The target is UDP-2,3-diacylglucosamine hydrolase from Legionellaceae, an enzyme of lipid A biosynthesis. The site is an exposed strand and a neighboring, largely charged patch, approached here by a 68-residue minibinder.

Target sequence: MIEAVFISDLHLHPDEKAVCERFEAFIAFAASHVRRVYLLGDFFHAWAGDDTMDSWSEAIAARLKSLAEAGVETCFLHGNRDFLLGEAFAARAHMRLLSEPCIITLAGQPLLLVHGDSLCTRDTRHQWFRALTRNPVFIRAFLCLPRALRHRLVNGVRRLSRQRVPGNYMDVVPEAVEALFKKTGQSVMVHGHIHRSGTTTHTVEGRECTRFVLSDWDDDPQLLCYDMSKGLYFIQLSAVQGVSNEY

Starting binder: VRLPTEEDRELARRYGEKFARENPGFVILDTFVLPSRGEGGKQANIYAEKDGISYVPIIPLEAVRRAL

Structure prediction before any mutation:
Amino acid sequence: MIEAVFISDLHLHPDEKAVCERFEAFIAFAASHVRRVYLLGDFFHAWAGDDTMDSWSEAIAARLKSLAEAGVETCFLHGNRDFLLGEAFAARAHMRLLSEPCIITLAGQPLLLVHGDSLCTRDTRHQWFRALTRNPVFIRAFLCLPRALRHRLVNGVRRLSRQRVPGNYMDVVPEAVEALFKKTGQSVMVHGHIHRSGTTTHTVEGRECTRFVLSDWDDDPQLLCYDMSKGLYFIQLSAVQGVSNEY
Amino acid sequence: VRLPTEEDRELARRYGEKFARENPGFVILDTFVLPSRGEGGKQANIYAEKDGISYVPIIPLEAVRRAL
């Protein structure tokens, strides 16, 4: 039994059939092998408010609820695409919303959880967007807009984001990472956002700190797992599809 | 799956109170119990906050029982 699995940046959308199929494979695996699931943001491609749910997003909520019915605890941390996801969806999905930064302690192992976009401090446009969209007053005002207008604004933001030229400014900044490790006193961090799975080490005032980066879901994603015997490790989603059928 | 009982939830609440006494400055926002599953026992979850940082200590319920 795996104590926890960490995933992010699925960017689920009804037109992204391959990603939706990977999500179904993940649900089947987690229901049988996992105690806890942590969704570290950008689970949906976009979210315009819980009152915009349709039959597709209701089906997604039902799939997450099926984890809870199997005894799996699901927790959700907002990303930059789904920051408007609220308690109505969480209740339907039987999941718990977490504020970031968040420190969980699994069997004596503390883990620092963030989405990751706050660490990209050289991406000044994104940091201004984040400051605005994480403001509770802004969120309340935006959710008062008509649903059609909200959809147009969200779609406009997504289109502008796709037009941006990628560059080093979009990566995590070492100083920001080190400052967060120092502020929290933690030694192990898990985050997504930058879409490159792997492990990076940092030295913070003589202390070695480790950062685990979650994958995107554009192909065969890596799942970050925790169990007491192995600690933190990556496993490919394709590798677990056969295992669920045999256990 | 064995679901939490009211006694289990009371243990988690009492542990949350103990945690707050032993760690000044934390605000306990919630406590809950994860059901047992397979060979994994029930787990107490303490949702707390200090200085704008969220903390979720997760402790086996048997360990909570021994600590109280």

The binder's third strand pairs with the target's backbone from Pro101 to Thr105, while its other strands and a loop face target Met1, Arg35, Arg36, Glu73 and Arg96. All structures and binding outcomes here are computed, not measured. Each mutant is made from, and compared with, the incumbent, the best design so far.

## Tyrosine at 36

What does S36Y do in the binder's loop? It is predicted to impair binding severely. Serine only grazes target Arg35, whereas tyrosine packs against it and hydrogen-bonds to it. However, backbone hydrogen bonds from binder Pro35 to target Arg35 and from binder Ile58 to target Thr105 disappear, suggesting that accommodating the ring shifts the binder.

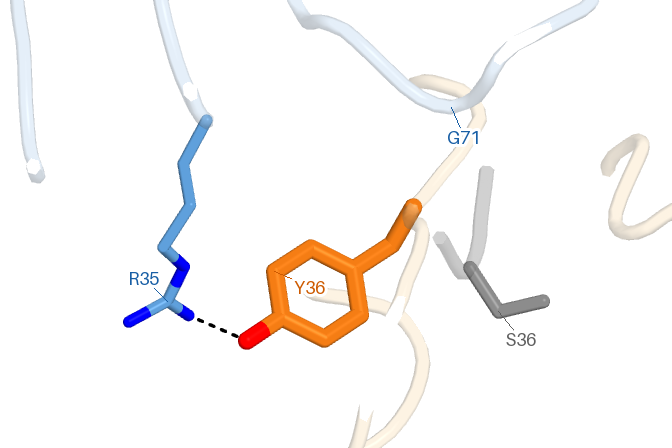
S36Y near target Arg35 and Gly71, with the old binder overlaid on the new pose, the old side chain gray, the new orange and target residues blue. The close-ups each come from a single predicted structure, whose polar contacts are dashed; the text goes by what most predictions agree on, which may be fewer bonds.

## Valine at 37

How does the neighboring replacement, R37V, fare? Computed binding goes down. The arginine hydrogen-bonds to the target backbone at Ala31, Val34 and Ala70. Valine rests against target Met1, Glu3 and Arg35, but its short hydrocarbon side chain cannot supply those bonds, which probably explains the loss.

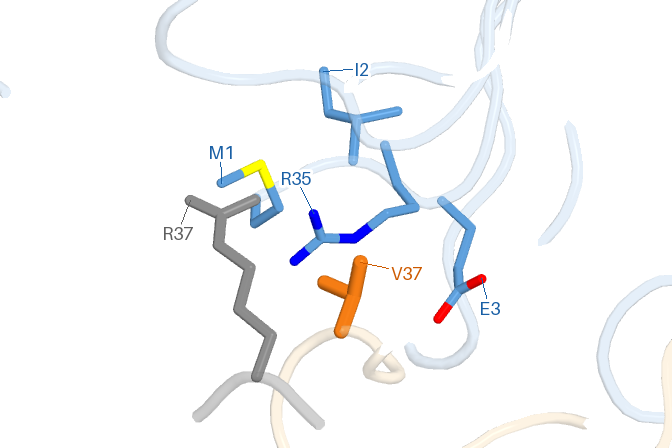
R37V beside target Met1, Glu3 and Arg35, with the old binder overlaid on the new pose.

## Glutamate at 53

What follows from I53E, on the binder's third strand? Computed binding drops sharply. Isoleucine lies against target Pro101 and Ile103, a nonpolar surface that is likely a poor home for a carboxylate. The mutant cannot be placed reliably, so its contacts are unknown.

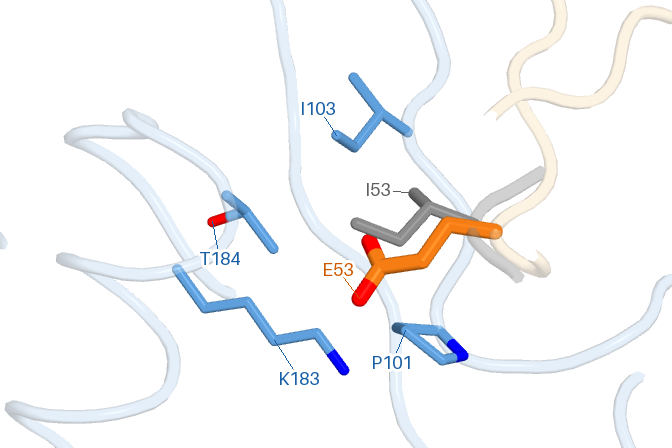
I53E overlaid on the earlier pose, near target Pro101, Ile103 and Lys183.

## Valine at 43

And Q43V, on the second strand? This replacement is predicted to impair binding greatly. Glutamine hydrogen-bonds to target Glu3 and Arg36, while valine scarcely reaches Arg36. The binder's loop also loses backbone bonds to target Arg35, so the glutamine may help seat that region.

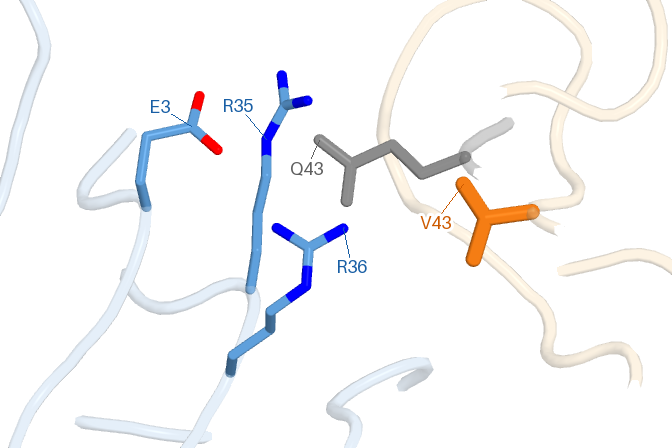
Q43V with target Glu3, Arg35 and Arg36.

## Aspartate at 47

Does Y47D, further along that strand, make a difference? Computed binding goes far down, and no dependable pose emerges. The tyrosine only brushes target Leu98, so its contacts do not explain the result. One possibility is that aspartate, a poor strand former, unsettles the binder's own sheet.

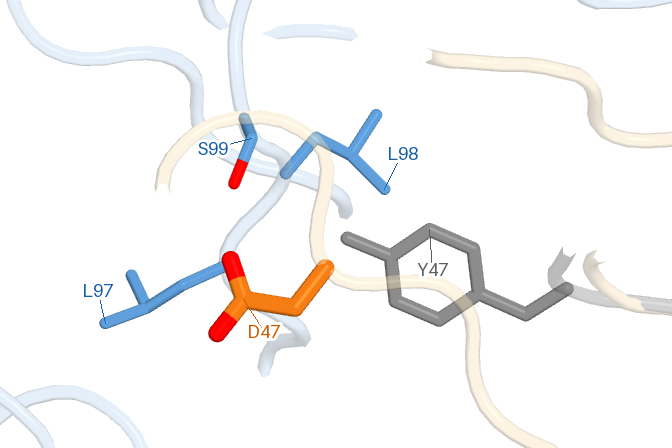
Y47D overlaid on the earlier pose, near target Leu97, Leu98 and Ser99.

## Tryptophan at 58

What happens when I58W enlarges a third-strand side chain? The mutant is predicted to impair binding heavily. Both residues pack against target Arg36, but tryptophan loses isoleucine's backbone hydrogen bond with target Thr105. Its bulk plausibly pries this end of the strand pairing apart.

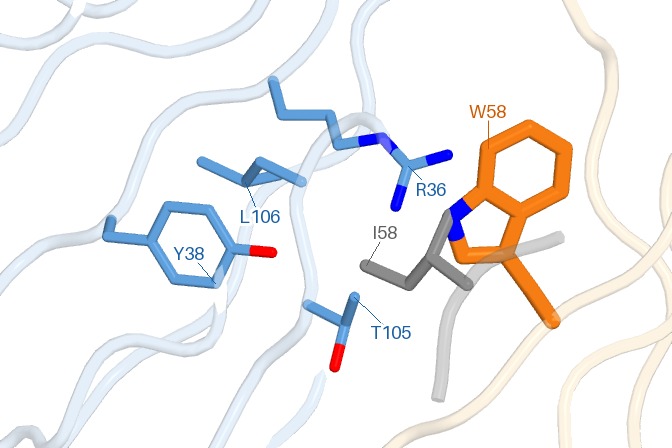
I58W among target Arg36, Tyr38, Thr105 and Leu106.

## Tyrosine at 1, glutamate at 34

How does V1Y/L34E, at the binder's N terminus and first strand, compare? Computed binding falls steeply, leaving no trustworthy pose. In the incumbent, Val1 skims target Ala70, and Leu34 leans on target Arg36 and Glu73. The new glutamate could be repelled by Glu73, though either replacement might be responsible.

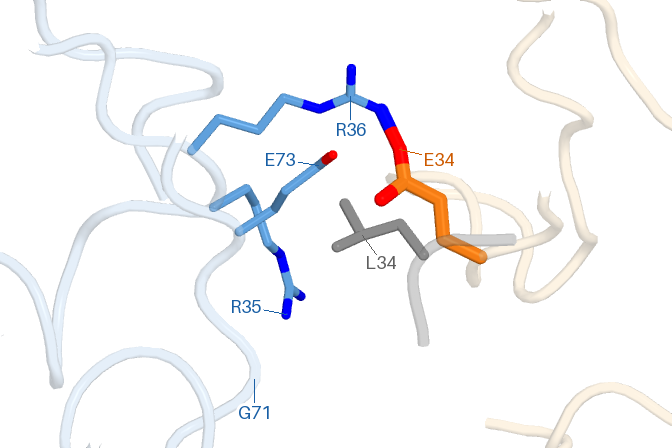
L34E with target Arg35, Arg36 and Glu73.

## Tryptophan at 53, histidine at 58

What about changing both third-strand isoleucines with I53W/I58H? The pair is predicted to impair binding severely. The original residues cover target Pro101 and Ile103 at one end and Arg36 and Thr105 at the other, while the mutant's placement is uncertain. Rings may fit these spots poorly, but their effects cannot be separated.

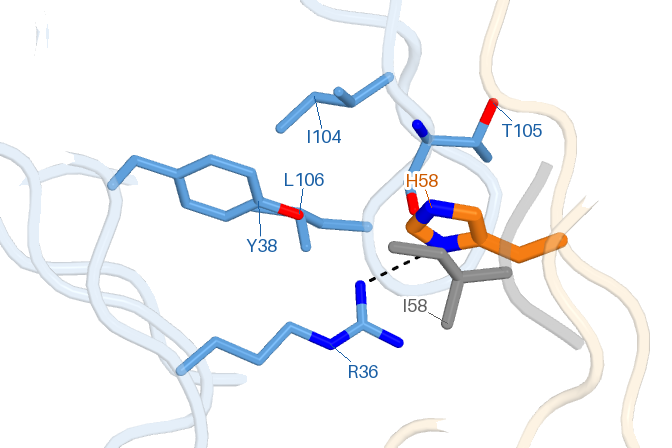
I58H near target Arg36, Tyr38 and Thr105.

## Lysine at 37

Back in the loop, what comes of R37K, which keeps the positive charge? Computed binding goes down. Lysine still bonds to the target backbone at Ala31 and Val34, but gives up the bond to Ala70 and the packing against Gly71. Its amine apparently cannot bridge the site as arginine's broad guanidinium group does.

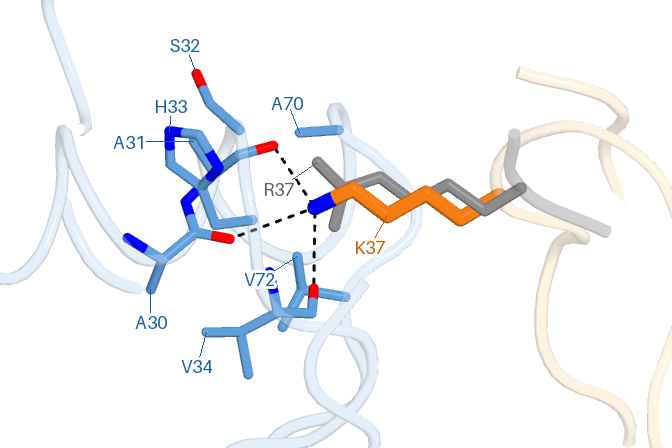
R37K with target Ala31, Val34, Ala70 and Val72.

## Phenylalanine at 37

How does an aromatic ring do there, in R37F? Computed binding goes down a long way, and the binder finds no convincing position. Phenylalanine's side chain cannot donate arginine's hydrogen bonds to the target backbone, and its rigid bulk may add a further penalty.

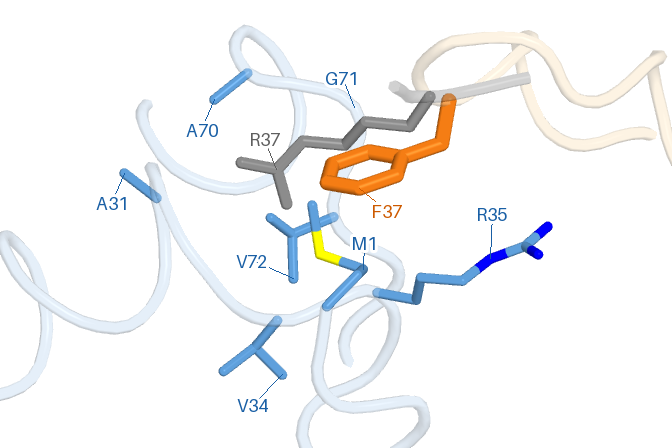
R37F near target Met1, Ala31, Val34 and Ala70.

## Asparagine at 30, lysine at 37

What does D30N/R37K do? It is predicted to impair binding greatly, with no reliable pose. Asp30, on the binder's first strand, forms a salt bridge with target Arg96 that neutral asparagine cannot make. Since R37K alone costs less, that bridge probably matters. The starting design remains the incumbent.

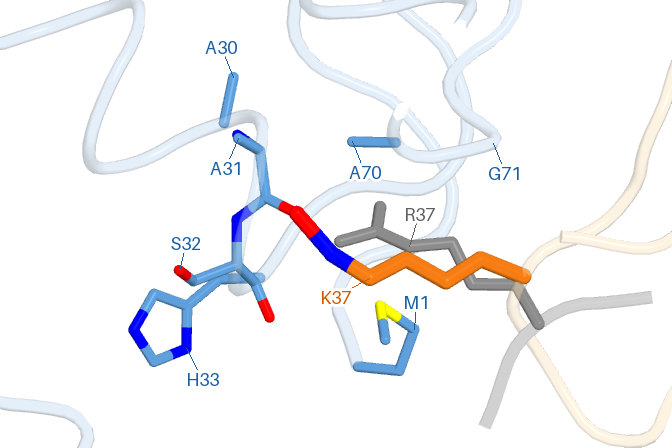
R37K in the double mutant, near target Ala31, Ala70 and Gly71.

## Phenylalanine at 40

What happens when G40F adds a side chain to the loop? Computed binding goes up sharply. Glycine hardly meets target Arg35, whereas phenylalanine packs against both Met1 and Arg35, probably covering their nonpolar stretches. Binder Asn45 also gains a hydrogen bond to target Glu73, and binder Ile58 reaches target Leu106. This mutant becomes the incumbent.

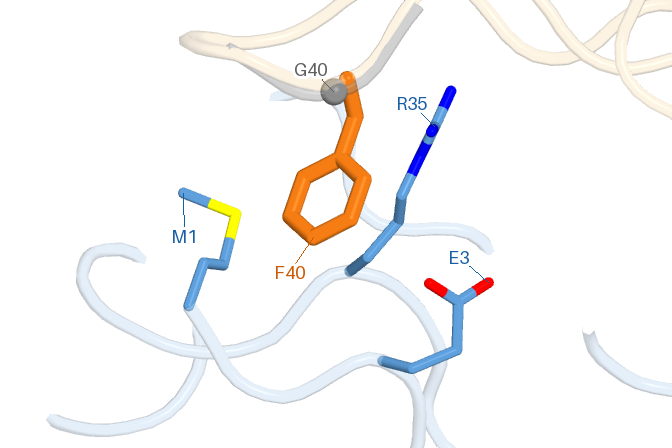
G40F with target Met1, Glu3 and Arg35.

## Leucine at 40

Does exchanging that ring through F40L matter? Computed binding is essentially unchanged. Leucine keeps the packing against target Met1 and Arg35 and also touches Glu3, suggesting that hydrophobic bulk counts here more than aromaticity. The incumbent keeps Phe40.

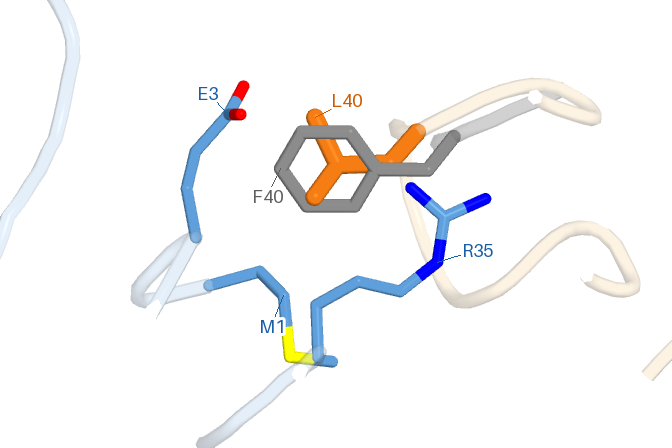
F40L with target Met1, Glu3 and Arg35.

## Lysine at 53

How does the third strand take a positive charge, in I53K? The replacement is predicted to impair binding badly. Lysine retains contact with target Pro101 but loses Ile103, and it sits near the like charge of target Lys183. Because glutamate also fares poorly, lost nonpolar packing is a likelier common cause than repulsion.

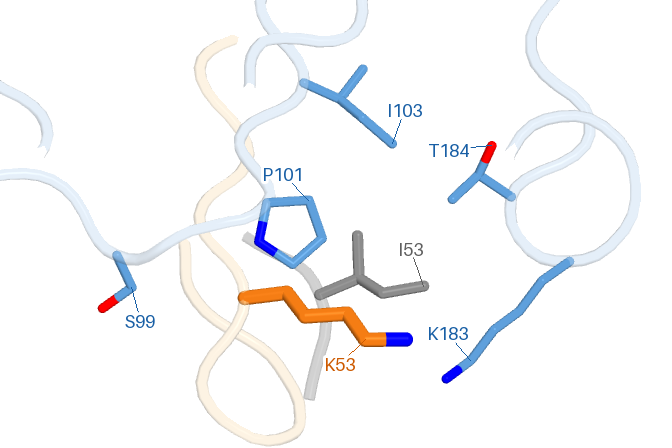
I53K near target Pro101, Ile103 and Lys183.

## Glutamine at 54

And S54Q, one residue along? It is predicted to improve binding. Glutamine preserves serine's backbone pairing with target Pro101 and Ile103 and its packing against Cys102. It also reaches target Ser99, touching it and hydrogen-bonding to its backbone. That may help outweigh losses elsewhere, including binder Asn45's bond to target Arg36. Gln54 joins Phe40 in the incumbent.

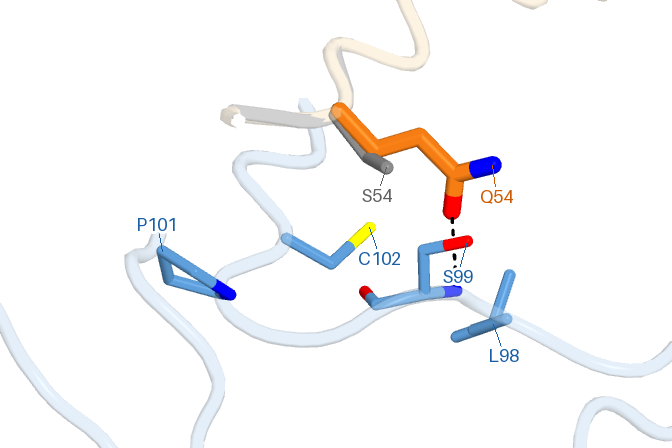
S54Q with target Ser99, Pro101 and Cys102.

## Methionine at 1, serine at 34

What is the effect of V1M/L34S? Computed binding goes up. On the first strand, leucine lies against target Arg35 and Glu73; serine keeps the Glu73 contact and hydrogen-bonds to Arg36, which seems to suit this charged patch. Binder Asn45 also regains its bond to that arginine. The binder's new Met1 lightly touches target Glu69, Ala70 and Gly71, where valine has no lasting contact. Neither replacement can be credited alone, and both are kept.

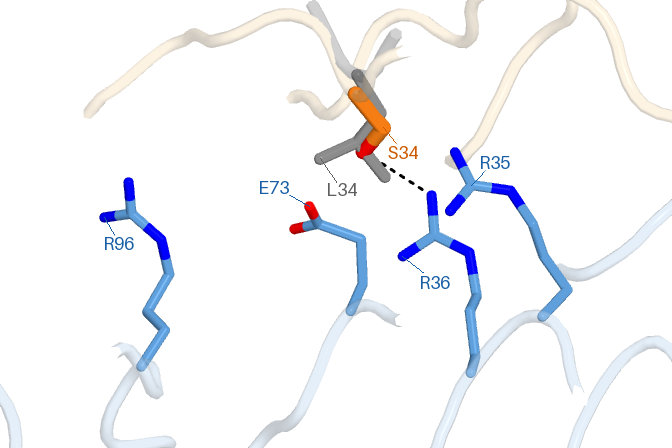
L34S among target Arg35, Arg36, Glu73 and Arg96.

## What the target wants

The best design overall is V1M/L34S/G40F/S54Q, with a confidently modelled interface and computed binding far above the start's.

Final sequence: MRLPTEEDRELARRYGEKFARENPGFVILDTFVSPSRGEFGKQANIYAEKDGIQYVPIIPLEAVRRAL

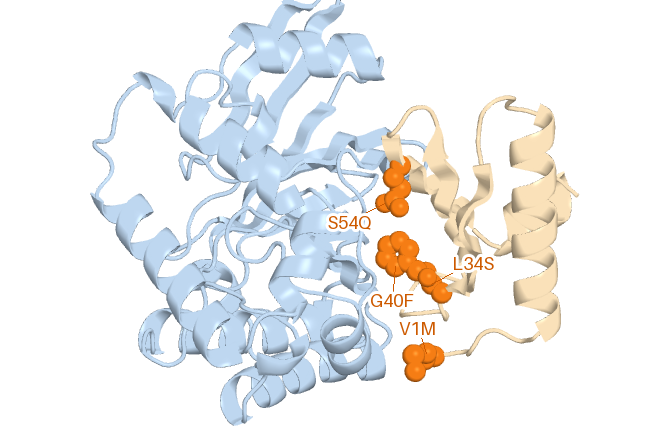
The final complex, with the target pale blue, the binder pale orange and the side chains of V1M/L34S/G40F/S54Q as orange spheres.

The predictions favor a binder strand paired with the target from Pro101 to Thr105, with isoleucines at binder positions 53 and 58 and a glutamine at 54 long enough to reach target Ser99. In the binder's loop, they favor Arg37 for its hydrogen bonds to the target backbone, and a sizeable hydrophobic residue at 40, phenylalanine or leucine, against target Met1 and Arg35.

Across the charged patch, the preferred binder residues are polar: Gln43, probably Asp30, and Ser34 when accompanied by Met1. Binder Tyr47 is worth keeping, though the reason is less clear. The predictions argue against either charge at 53, bulky rings at 36, 37 and 58, and replacements that trade away hydrogen bonds at 37 or 43.